Substitutions in an antibody Fv directed at holo-[acyl-carrier-protein] synthase

The target is holo-[acyl-carrier-protein] synthase from the Terrabacteria group: MKASPFRVGIDLVAVQQVRESLERYGQRYLQRIFTDDEQSYCLSLATAQAQIASLSARFAAKEATMKVLRIERGIDWRQIEVRRWPEGYCDLVLSGEAALLAQERGICTLSLSLSHEAEYATAIVIADFF

The starting Fv, numbered sequentially along each chain, is: VH: EVQLLESGGDLIQPGGSLRLSCAASGVTLSEHLMSWVRQAPGKGLEWVSIILPWGITYYADSVKGRFTISRDNSKNTLYLQMHSLRAEDTAVYYCARQVDGGAIDVWGKGTTVTVSS VL: DIVMTQSPSFLSASVGDRVTITCRASQGFSEYLAWYQQKPGKAPKLLIQAASKLASGVPSRFSGSGSGTEFTLTISSLQPEDFATYYCQQRNYRSITFGQGTKVEIK

The two are predicted to dock like this:
Amino acid sequence: MKASPFRVGIDLVAVQQVRESLERYGQRYLQRIFTDDEQSYCLSLATAQAQIASLSARFAAKEATMKVLRIERGIDWRQIEVRRWPEGYCDLVLSGEAALLAQERGICTLSLSLSHEAEYATAIVIADFF
Amino acid sequence: EVQLLESGGDLIQPGGSLRLSCAASGVTLSEHLMSWVRQAPGKGLEWVSIILPWGITYYADSVKGRFTISRDNSKNTLYLQMHSLRAEDTAVYYCARQVDGGAIDVWGKGTTVTVSS
Amino acid sequence: DIVMTQSPSFLSASVGDRVTITCRASQGFSEYLAWYQQKPGKAPKLLIQAASKLASGVPSRFSGSGSGTEFTLTISSLQPEDFATYYCQQRNYRSITFGQGTKVEIK
């Protein structure tokens, strides 16, 4: 397969989907999908709506990253972590099997942009290659 | 405007049980982070418990296993059920609403619990 | 848990003085630090959130700064109504930790 100069993954998530999962499974859902650092930021937000929007954006980022890595299932979602900087921007941090797979596929860097509005959250992930 | 009014504080013997209530107006409790914070006479502020909008609860080590935070959404009321009370639980108990980053922007007036034999 | 240590524990000052209170965390956290003012017999009042953001209705003589493990509350020109006890506070999603307090009294 001939690699392009970069690869793009995009995901759009209905916030209600994440809300329903959180309401159904509670803390078990959070611990399965989100890292402690992601939970620390998202769950410190004042309102349910702010919390669910921020969680949904991270959910979208993880899904977009899995598209870039061409992962179908069977990976620990917490190995794809959204890291928030004090300035407000976010980066991706890969660990474990996700990091190994990115290395095996020749990915040099991953770039992330997040947005959310009312009912939806979206993420775009761009991989460039060696 | 958000108002929080605590009630249920009393004089009680060690080992006793008590339930504090916090009636809220101007805010829907199920949509916000809510906490109980206490202050012993002449002492500083001590966090007691927090309930997340999703019903997930956390407790300070000093009260874990003895206190339960809960809410009744139909009454828009926050509760703190206290069991096995000790002298060191003597304090003014505040109901608290949090804003982003965990700051508390609304405090109730407090209700006083005195645990004495 | 993060331990929050305030200094000084007690401060005597005159009206018009510049007052600085320091809060140190036992380990680093981000910008989510708050400051409170409490007068005797009253509930605390929020002054500063997110280390430096002034709460609604708080006079501009109050300011906050800092990051990581060290934060400061500054009152640029102390007023008679500013004699109170001040607390810093951090939060993670599981717990809240307050400093031990700094009492500011009139000299």
């Amino acid at each position: 397969m001939k690699a392009s100069p970069f690869r793009v993954g995009i995901d759009l998530v209905a916030v209600q989907q994440v809300r329903e999962s959180l309401e159904r499974y509670g803390q078990r859902y959070l611990q399965r999908i989100f890292t402690d650092d992601e939970q620390s930021y998202c769950l410190s937000l004042a309102t349910a709506q702010a919390q669910i929007a921020s969680l949904s954006a991270r959910f979208a980022a993880k899904e977009a990253t899995m598209k870039v890595l061409r992962i179908e299932r069977g990976i620990d979602w917490r190995q794809i972590e959204v890291r928030r900087w004090p300035e407000g921007y976010c980066d991706l941090v890969l660990s474990g099997e996700a990091a190994l797979l990115a290395q095996e596929r020749g990915i040099c860097t991953l770039s992330l942009s997040l947005s959310h509005e009312a009912e939806y959250a979206t993420a775009i992930v761009i991989a460039d290659f060696f | 405007e958000v108002q929080l009014l605590e009630s249920g504080g009393d004089l009680i013997q060690p080992g006793g049980s008590l339930r504090l209530s916090c009636a809220a107006s101007g805010v829907t409790l199920s949509e916000h982070l809510m906490s109980w914070v206490r202050q012993a006479p002449g002492k500083g502020l001590e966090w007691v418990s927090i309930i997340l909008p999703w019903g997930i609860t956390y407790y300070a080590d000093s009260v874990k296993g003895r206190f339960t935070i809960s809410r009744d959404n139909s009454k828009n009321t926050l509760y703190l059920q206290m069991h096995s009370l000790r002298a060191e639980d003597t304090a003014v108990y505040y109901c608290a609403r949090q804003v982003d980053g965990g700051a508390i922007d609304v405090w109730g007036k407090g209700t006083t619990v005195t645990v004495s034999s | 848990d993060i331990v929050m240590t305030q200094s000084p524990s007690f401060l005597s000052a005159s009206v018009g003085d510049r007052v600085t209170i320091t809060c140190r965390a036992s380990q680093g956290f981000s910008e989510y630090l708050a400051w409170y003012q409490q007068k005797p017999g009253k509930a605390p009042k929020l002054l500063i959130q997110a280390a430096s953001k002034l709460a609604s209705g708080v006079p501009s003589r109050f300011s906050g700064s800092g990051s990581g493990t060290e934060f400061t509350l500054t009152i640029s020109s102390l007023q008679p109504e500013d004699f109170a006890t001040y607390y810093c506070q951090q939060r993670n999603y599981r717990s809240i930790t307050f400093g031990q307090g700094t009492k500011v009294e009139i000299k």

All structures and binding outcomes described here are computed predictions, not measurements.

The first mutant combines heavy-chain L33W with light-chain Y32R. Leu33 rests against target Ala46 and shares a backbone hydrogen bond with it, while Tyr32 grazes target Tyr41 and Arg84. Predicted affinity falls sharply, and the starting design remains the current lead. No reliable bound arrangement emerges. Tryptophan may crowd the target loop, or arginine may be repelled by Arg84, but the two effects cannot be separated.

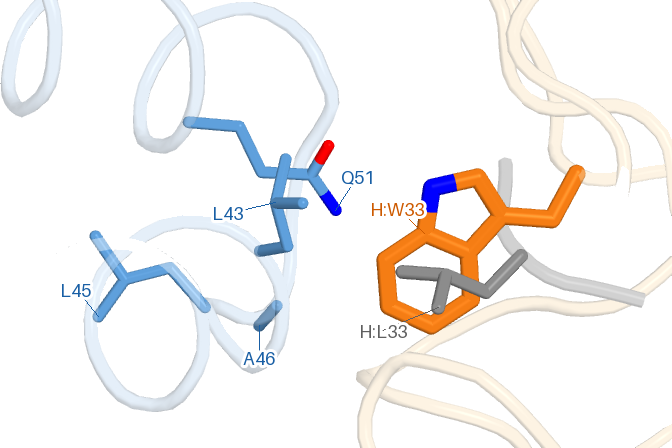
Heavy-chain L33W, with the old side chain in gray, the new one in orange, and target Leu43, Leu45, Ala46 and Gln51 in blue. Dashes in these pictures mark polar contacts in a single prediction; a bond that most other predictions lack is treated as absent in the text.

Heavy-chain P53Y replaces a proline lying against target Ala48 and Gln51. The substitution is predicted to weaken binding. The Fv can no longer be placed with confidence, perhaps because an aromatic ring is too large for a spot so close to the target helix.

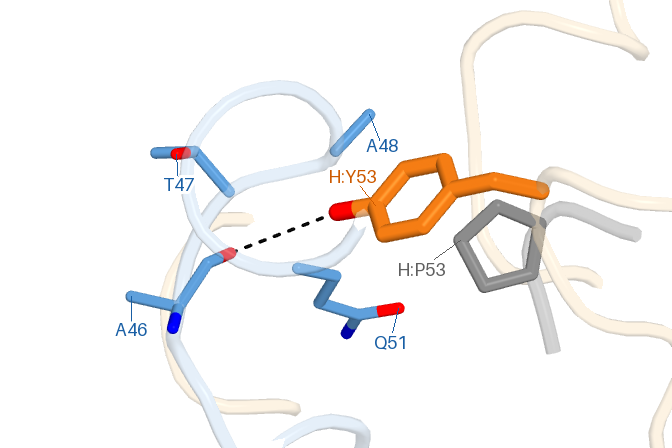
Heavy-chain P53Y beside target Ala46, Thr47, Ala48 and Gln51.

Heavy-chain E31D and Y58K alter a glutamate whose backbone bonds to that of target Ala48 and a tyrosine that brushes target Gln27. This mutant is expected to be a much weaker binder. Its complex is too uncertain to show which substitution does the damage.

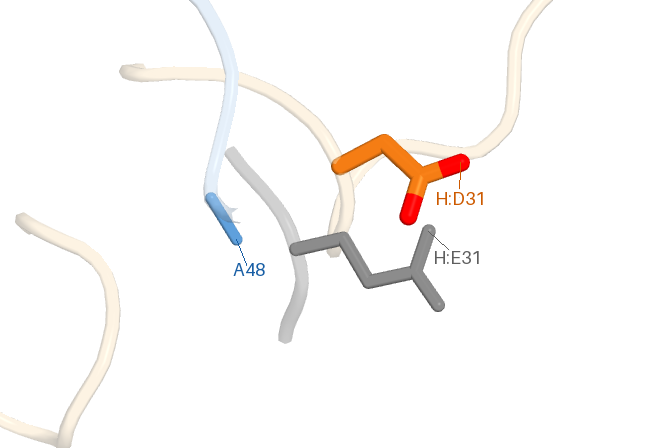
Heavy-chain E31D near target Ala48.

Heavy-chain L33Q is paired with heavy-chain G101Y. Leu33 contacts target Ala46, and Gly101 makes a backbone hydrogen bond with target Ser44. Predicted affinity rises greatly, and the mutant becomes the current lead. Gln33 hydrogen-bonds to the backbone of target Leu43 and Leu45, while Tyr101 keeps the Ser44 bond and leans on target Tyr41. Light-chain Tyr93 gains a bond to target Ser40, although some packing is lost elsewhere. A polar side chain plausibly suits the exposed backbone where the target helix ends, but neither substitution can be credited alone.

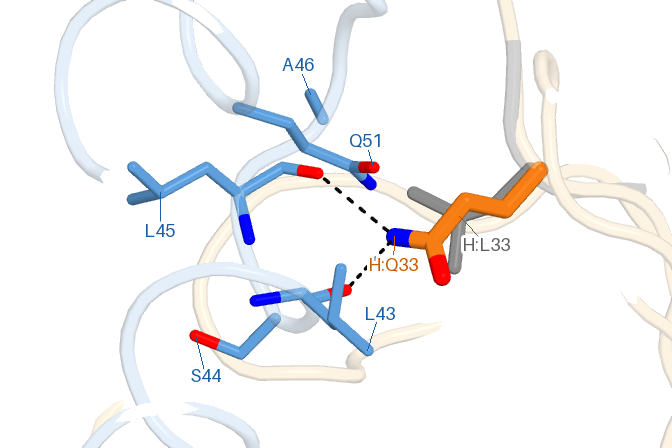
Heavy-chain L33Q with target Leu43 to Ala46 and Gln51.

Heavy-chain Y101E and light-chain E31Q replace the ring against target Tyr41 and a glutamate that just reaches target Pro86. Predicted binding is greatly reduced. Glu101 retains the backbone bond to target Ser44 but not the Tyr41 contact, and Gln31 finds no stable partner. Either the lost packing or the altered charges could be responsible in this setting.

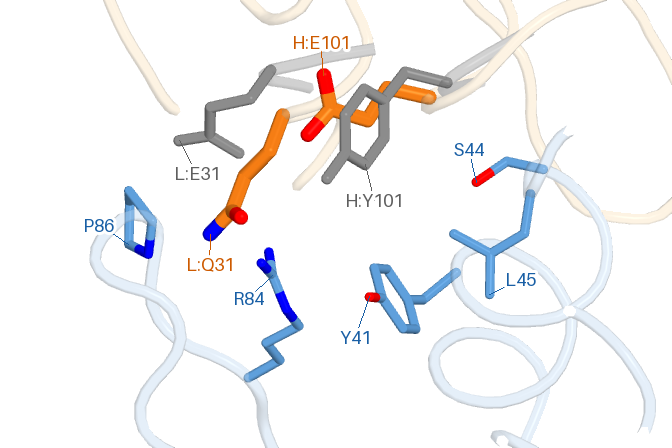
Heavy-chain Y101E and light-chain E31Q with target Tyr41, Ser44, Arg84 and Pro86.

Heavy-chain W54F shrinks a ring that sits among target Arg19, Leu22, Ala48 and Ile52 and hydrogen-bonds to target Gln51. Predicted binding is essentially unchanged, and the current lead keeps tryptophan. Phenylalanine meets the same four residues without the hydrogen bond, and heavy-chain Pro53 gains contact with Gln51. Covering this largely nonpolar patch seems to matter more than the bond.

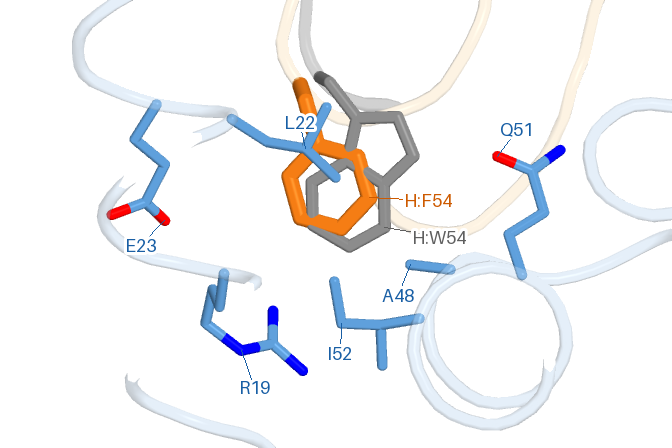
Heavy-chain W54F among target Arg19, Leu22, Ala48, Gln51 and Ile52.

In heavy-chain I56N, the residue replaced lies against target Gly26 and Leu30. Predicted affinity drops steeply. No dependable complex is found, which suggests that this surface needs a hydrophobic partner and that an amide of similar size cannot stand in for one.

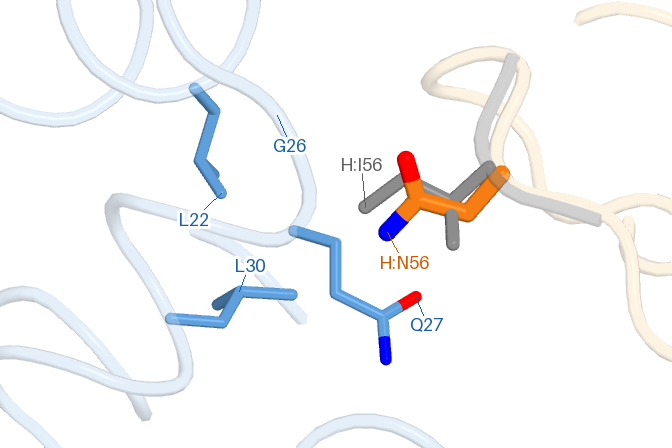
Heavy-chain I56N facing target Leu22, Gly26, Gln27 and Leu30.

Light-chain Y93W enlarges a residue that runs along target Asp36, Gln39 and Ser40, bonding to Asp36 through its side chain and to Ser40 through its backbone. A weaker binder is expected. Tryptophan keeps the packing but loses both hydrogen bonds, and light-chain Tyr32 loses contact with target Tyr41. Tyrosine probably fits this polar stretch better because it offers a hydroxyl on a smaller ring.

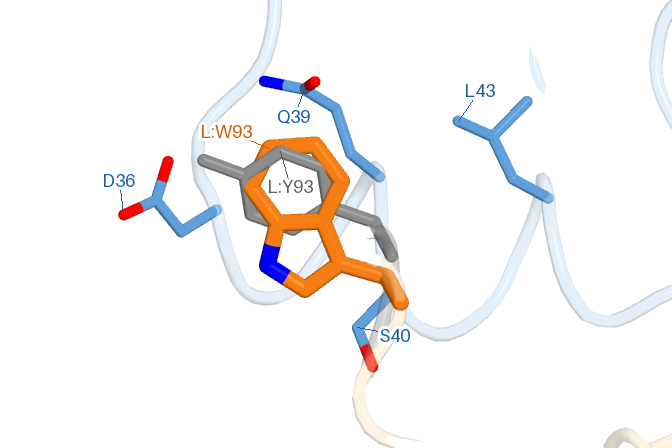
Light-chain Y93W alongside target Asp36, Gln39, Ser40 and Leu43.

Heavy-chain V99A trims a valine in only glancing contact with target Ser44 and Ala46. Predicted binding is improved, and Ala99 joins Gln33 and Tyr101 in the current lead. Alanine touches the target just as lightly, while heavy-chain Ile56 gains contact with target Gln27. The local contacts do not explain the gain, though a smaller residue may let the antibody loop settle more comfortably.

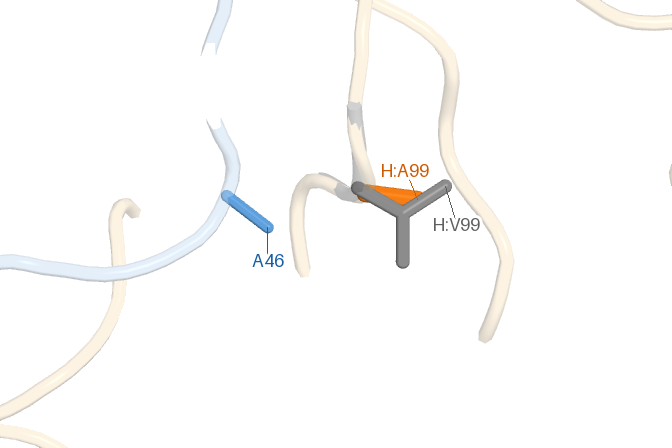
Heavy-chain V99A near target Ala46.

Heavy-chain P53D puts a charge in place of the proline against target Ala48. Predicted affinity falls. Aspartate still meets Ala48, and heavy-chain Gln33 gains a bond to target Gln51, but heavy-chain Glu31, Gln33 and Trp54 lose contacts with target Ala48, Leu45 and Arg19, respectively. Since tyrosine also does poorly here, the compact, rigid proline may help hold the surrounding interface in register.

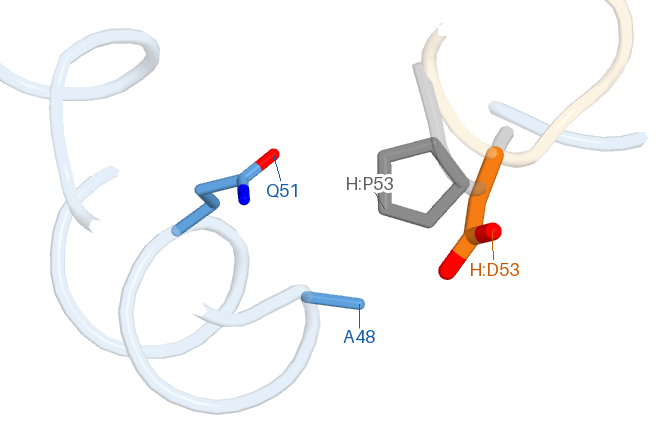
Heavy-chain P53D beside target Ala48 and Gln51.

Heavy-chain W54F returns together with light-chain S30K. Trp54 occupies the patch around target Leu22, whereas Ser30 has no persistent contact. Predicted affinity hardly moves, and neither substitution is kept. Phe54 holds target Leu22, Ala48 and Ile52 but gives up Arg19 and the Gln51 bond, and Lys30 only skims target Asp37 and Arg84. The nonpolar contacts again appear sufficient.

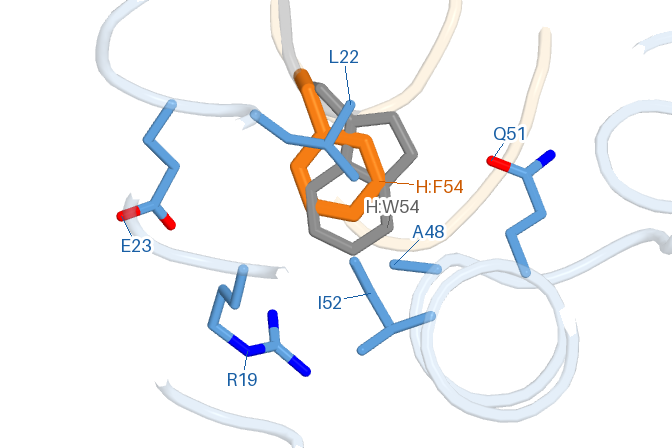
Heavy-chain W54F with target Arg19, Leu22, Glu23, Ala48, Gln51 and Ile52.

Another mutant combines heavy-chain Y58L and Y101S with light-chain Y32K and Y93G. In that order, these tyrosines contact target Gln27, Ser44, Tyr41 and the patch of Asp36, Gln39 and Ser40. The combination is predicted to weaken binding severely. No credible docking remains, probably because so much aromatic surface is removed at once, although the share of each position is unknown.

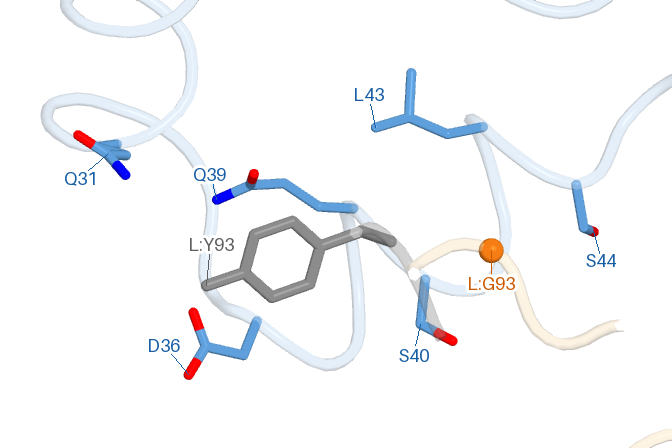
Light-chain Y93G opposite target Asp36, Gln39, Ser40 and Leu43.

Heavy-chain W54Y, Y101E and G102D are made with light-chain Y32F. Trp54 covers the target Leu22 patch, Tyr101 and Gly102 bond to the backbone of target Ser44, and Tyr32 touches target Tyr41. Predicted binding stays about level, so the current lead stands. Tyr54 trades target Arg19 and Gln51 for Glu23, both backbone bonds survive, and Asp102 and Phe32 add packing against Ser44. Glutamate at heavy-chain 101 is thus tolerated here. Either its companions compensate, or light-chain E31Q accounts for much of the earlier loss.

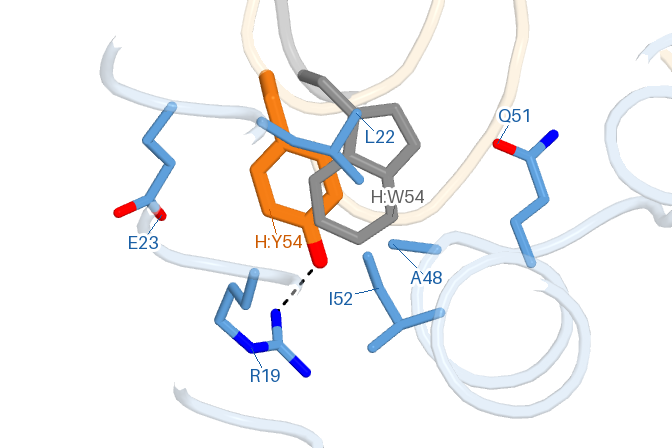
Heavy-chain W54Y amid target Arg19, Leu22, Glu23, Ala48 and Ile52.

Heavy-chain L52Y and light-chain S30K change a leucine resting on target Leu43 and a serine with no steady partner. Predicted binding is reduced. Tyr52 still meets Leu43 and Lys30 forms a salt bridge with target Asp37. Despite further gains elsewhere, heavy-chain Trp54 loses its bond to target Gln51, heavy-chain Ile56 leaves target Gln27, and light-chain Tyr93 loses its bond to target Ser40. The larger residue at 52 may disturb its present neighbours by more than a salt bridge can repay.

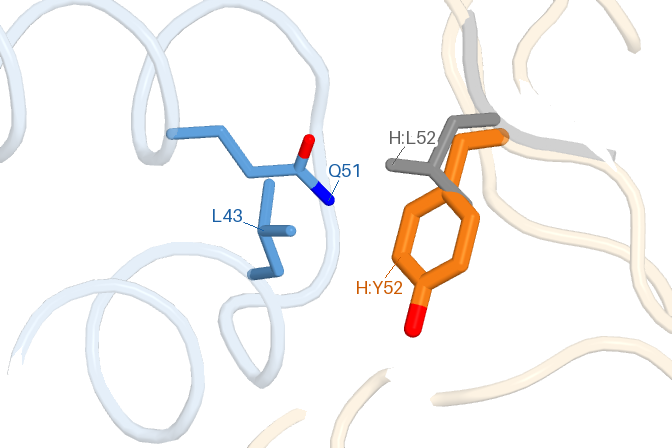
Heavy-chain L52Y next to target Leu43 and Gln51.

Heavy-chain Q33S, L52Y, W54F and Q98N are introduced together. Gln33 bonds to the backbone of target Leu43 and Leu45, Leu52 touches Leu43, Trp54 covers the target Leu22 patch and bonds to Gln51, and Gln98 grazes target Ala46. The mutant is expected to be a stronger binder and becomes the current lead. Ser33 now bonds to Gln51, Tyr52 and Phe54 preserve the packing, and Asn98 remains peripheral. Heavy-chain His32 gains a bond to the Ala46 backbone, and light-chain Arg91 moves its bond from the backbone of target Leu43 to that of Ser40. Smaller residues at 33 and 54 may make room for Tyr52, but no single substitution can be credited.

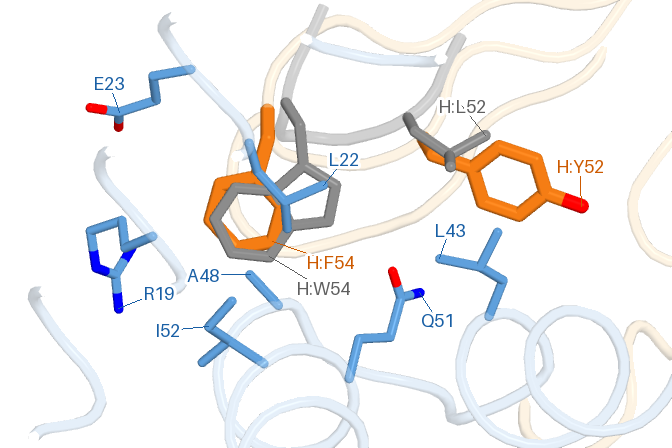
Heavy-chain W54F and L52Y with target Arg19, Leu22, Leu43, Ala48, Gln51 and Ile52.

This mutant is the best design overall, with a confidently modelled interface and a predicted affinity far above that of the starting Fv. It carries heavy-chain L33S, L52Y, W54F, Q98N, V99A and G101Y: VH: EVQLLESGGDLIQPGGSLRLSCAASGVTLSEHSMSWVRQAPGKGLEWVSIIYPFGITYYADSVKGRFTISRDNSKNTLYLQMHSLRAEDTAVYYCARNADYGAIDVWGKGTTVTVSS VL: DIVMTQSPSFLSASVGDRVTITCRASQGFSEYLAWYQQKPGKAPKLLIQAASKLASGVPSRFSGSGSGTEFTLTISSLQPEDFATYYCQQRNYRSITFGQGTKVEIK

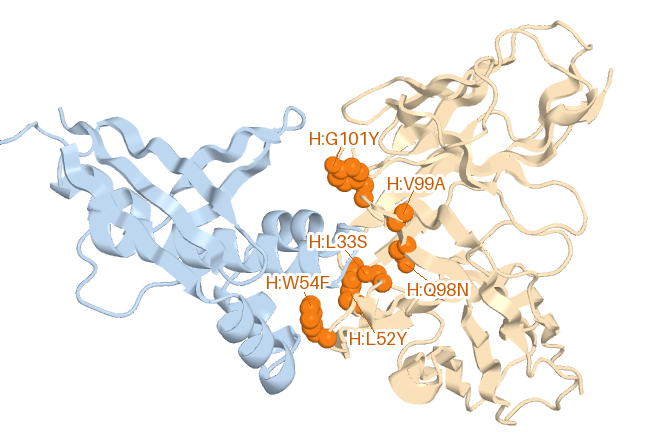
The final complex, with the target in pale blue, the Fv in pale orange and the side chains that differ from the start as orange spheres.

The predictions favor a binder that covers the target's nonpolar helical surfaces and hydrogen-bonds to its backbone between Ser40 and Ala48. On the heavy chain, this means an aromatic residue at 54 against target Leu22, Ala48 and Ile52, proline at 53, and a hydrophobic residue such as isoleucine at 56. The better designs have glutamine or serine at 33, alanine at 99 and tyrosine at 101, with the backbone at 101 and 102 holding target Ser44. Tyrosine at 52 is favored only in the company of smaller neighbours. On the light chain, tyrosine is preferred at 93 opposite target Asp36, and the best design retains Tyr32, Arg91 and Glu31, the last in a salt bridge with target Arg84.

The predictions disfavor bulk or negative charge at heavy-chain 53, a polar amide at heavy-chain 56, tryptophan at light-chain 93 and the removal of several interface tyrosines together. Neither mutant that offers a lysine to target Asp37 improves predicted binding.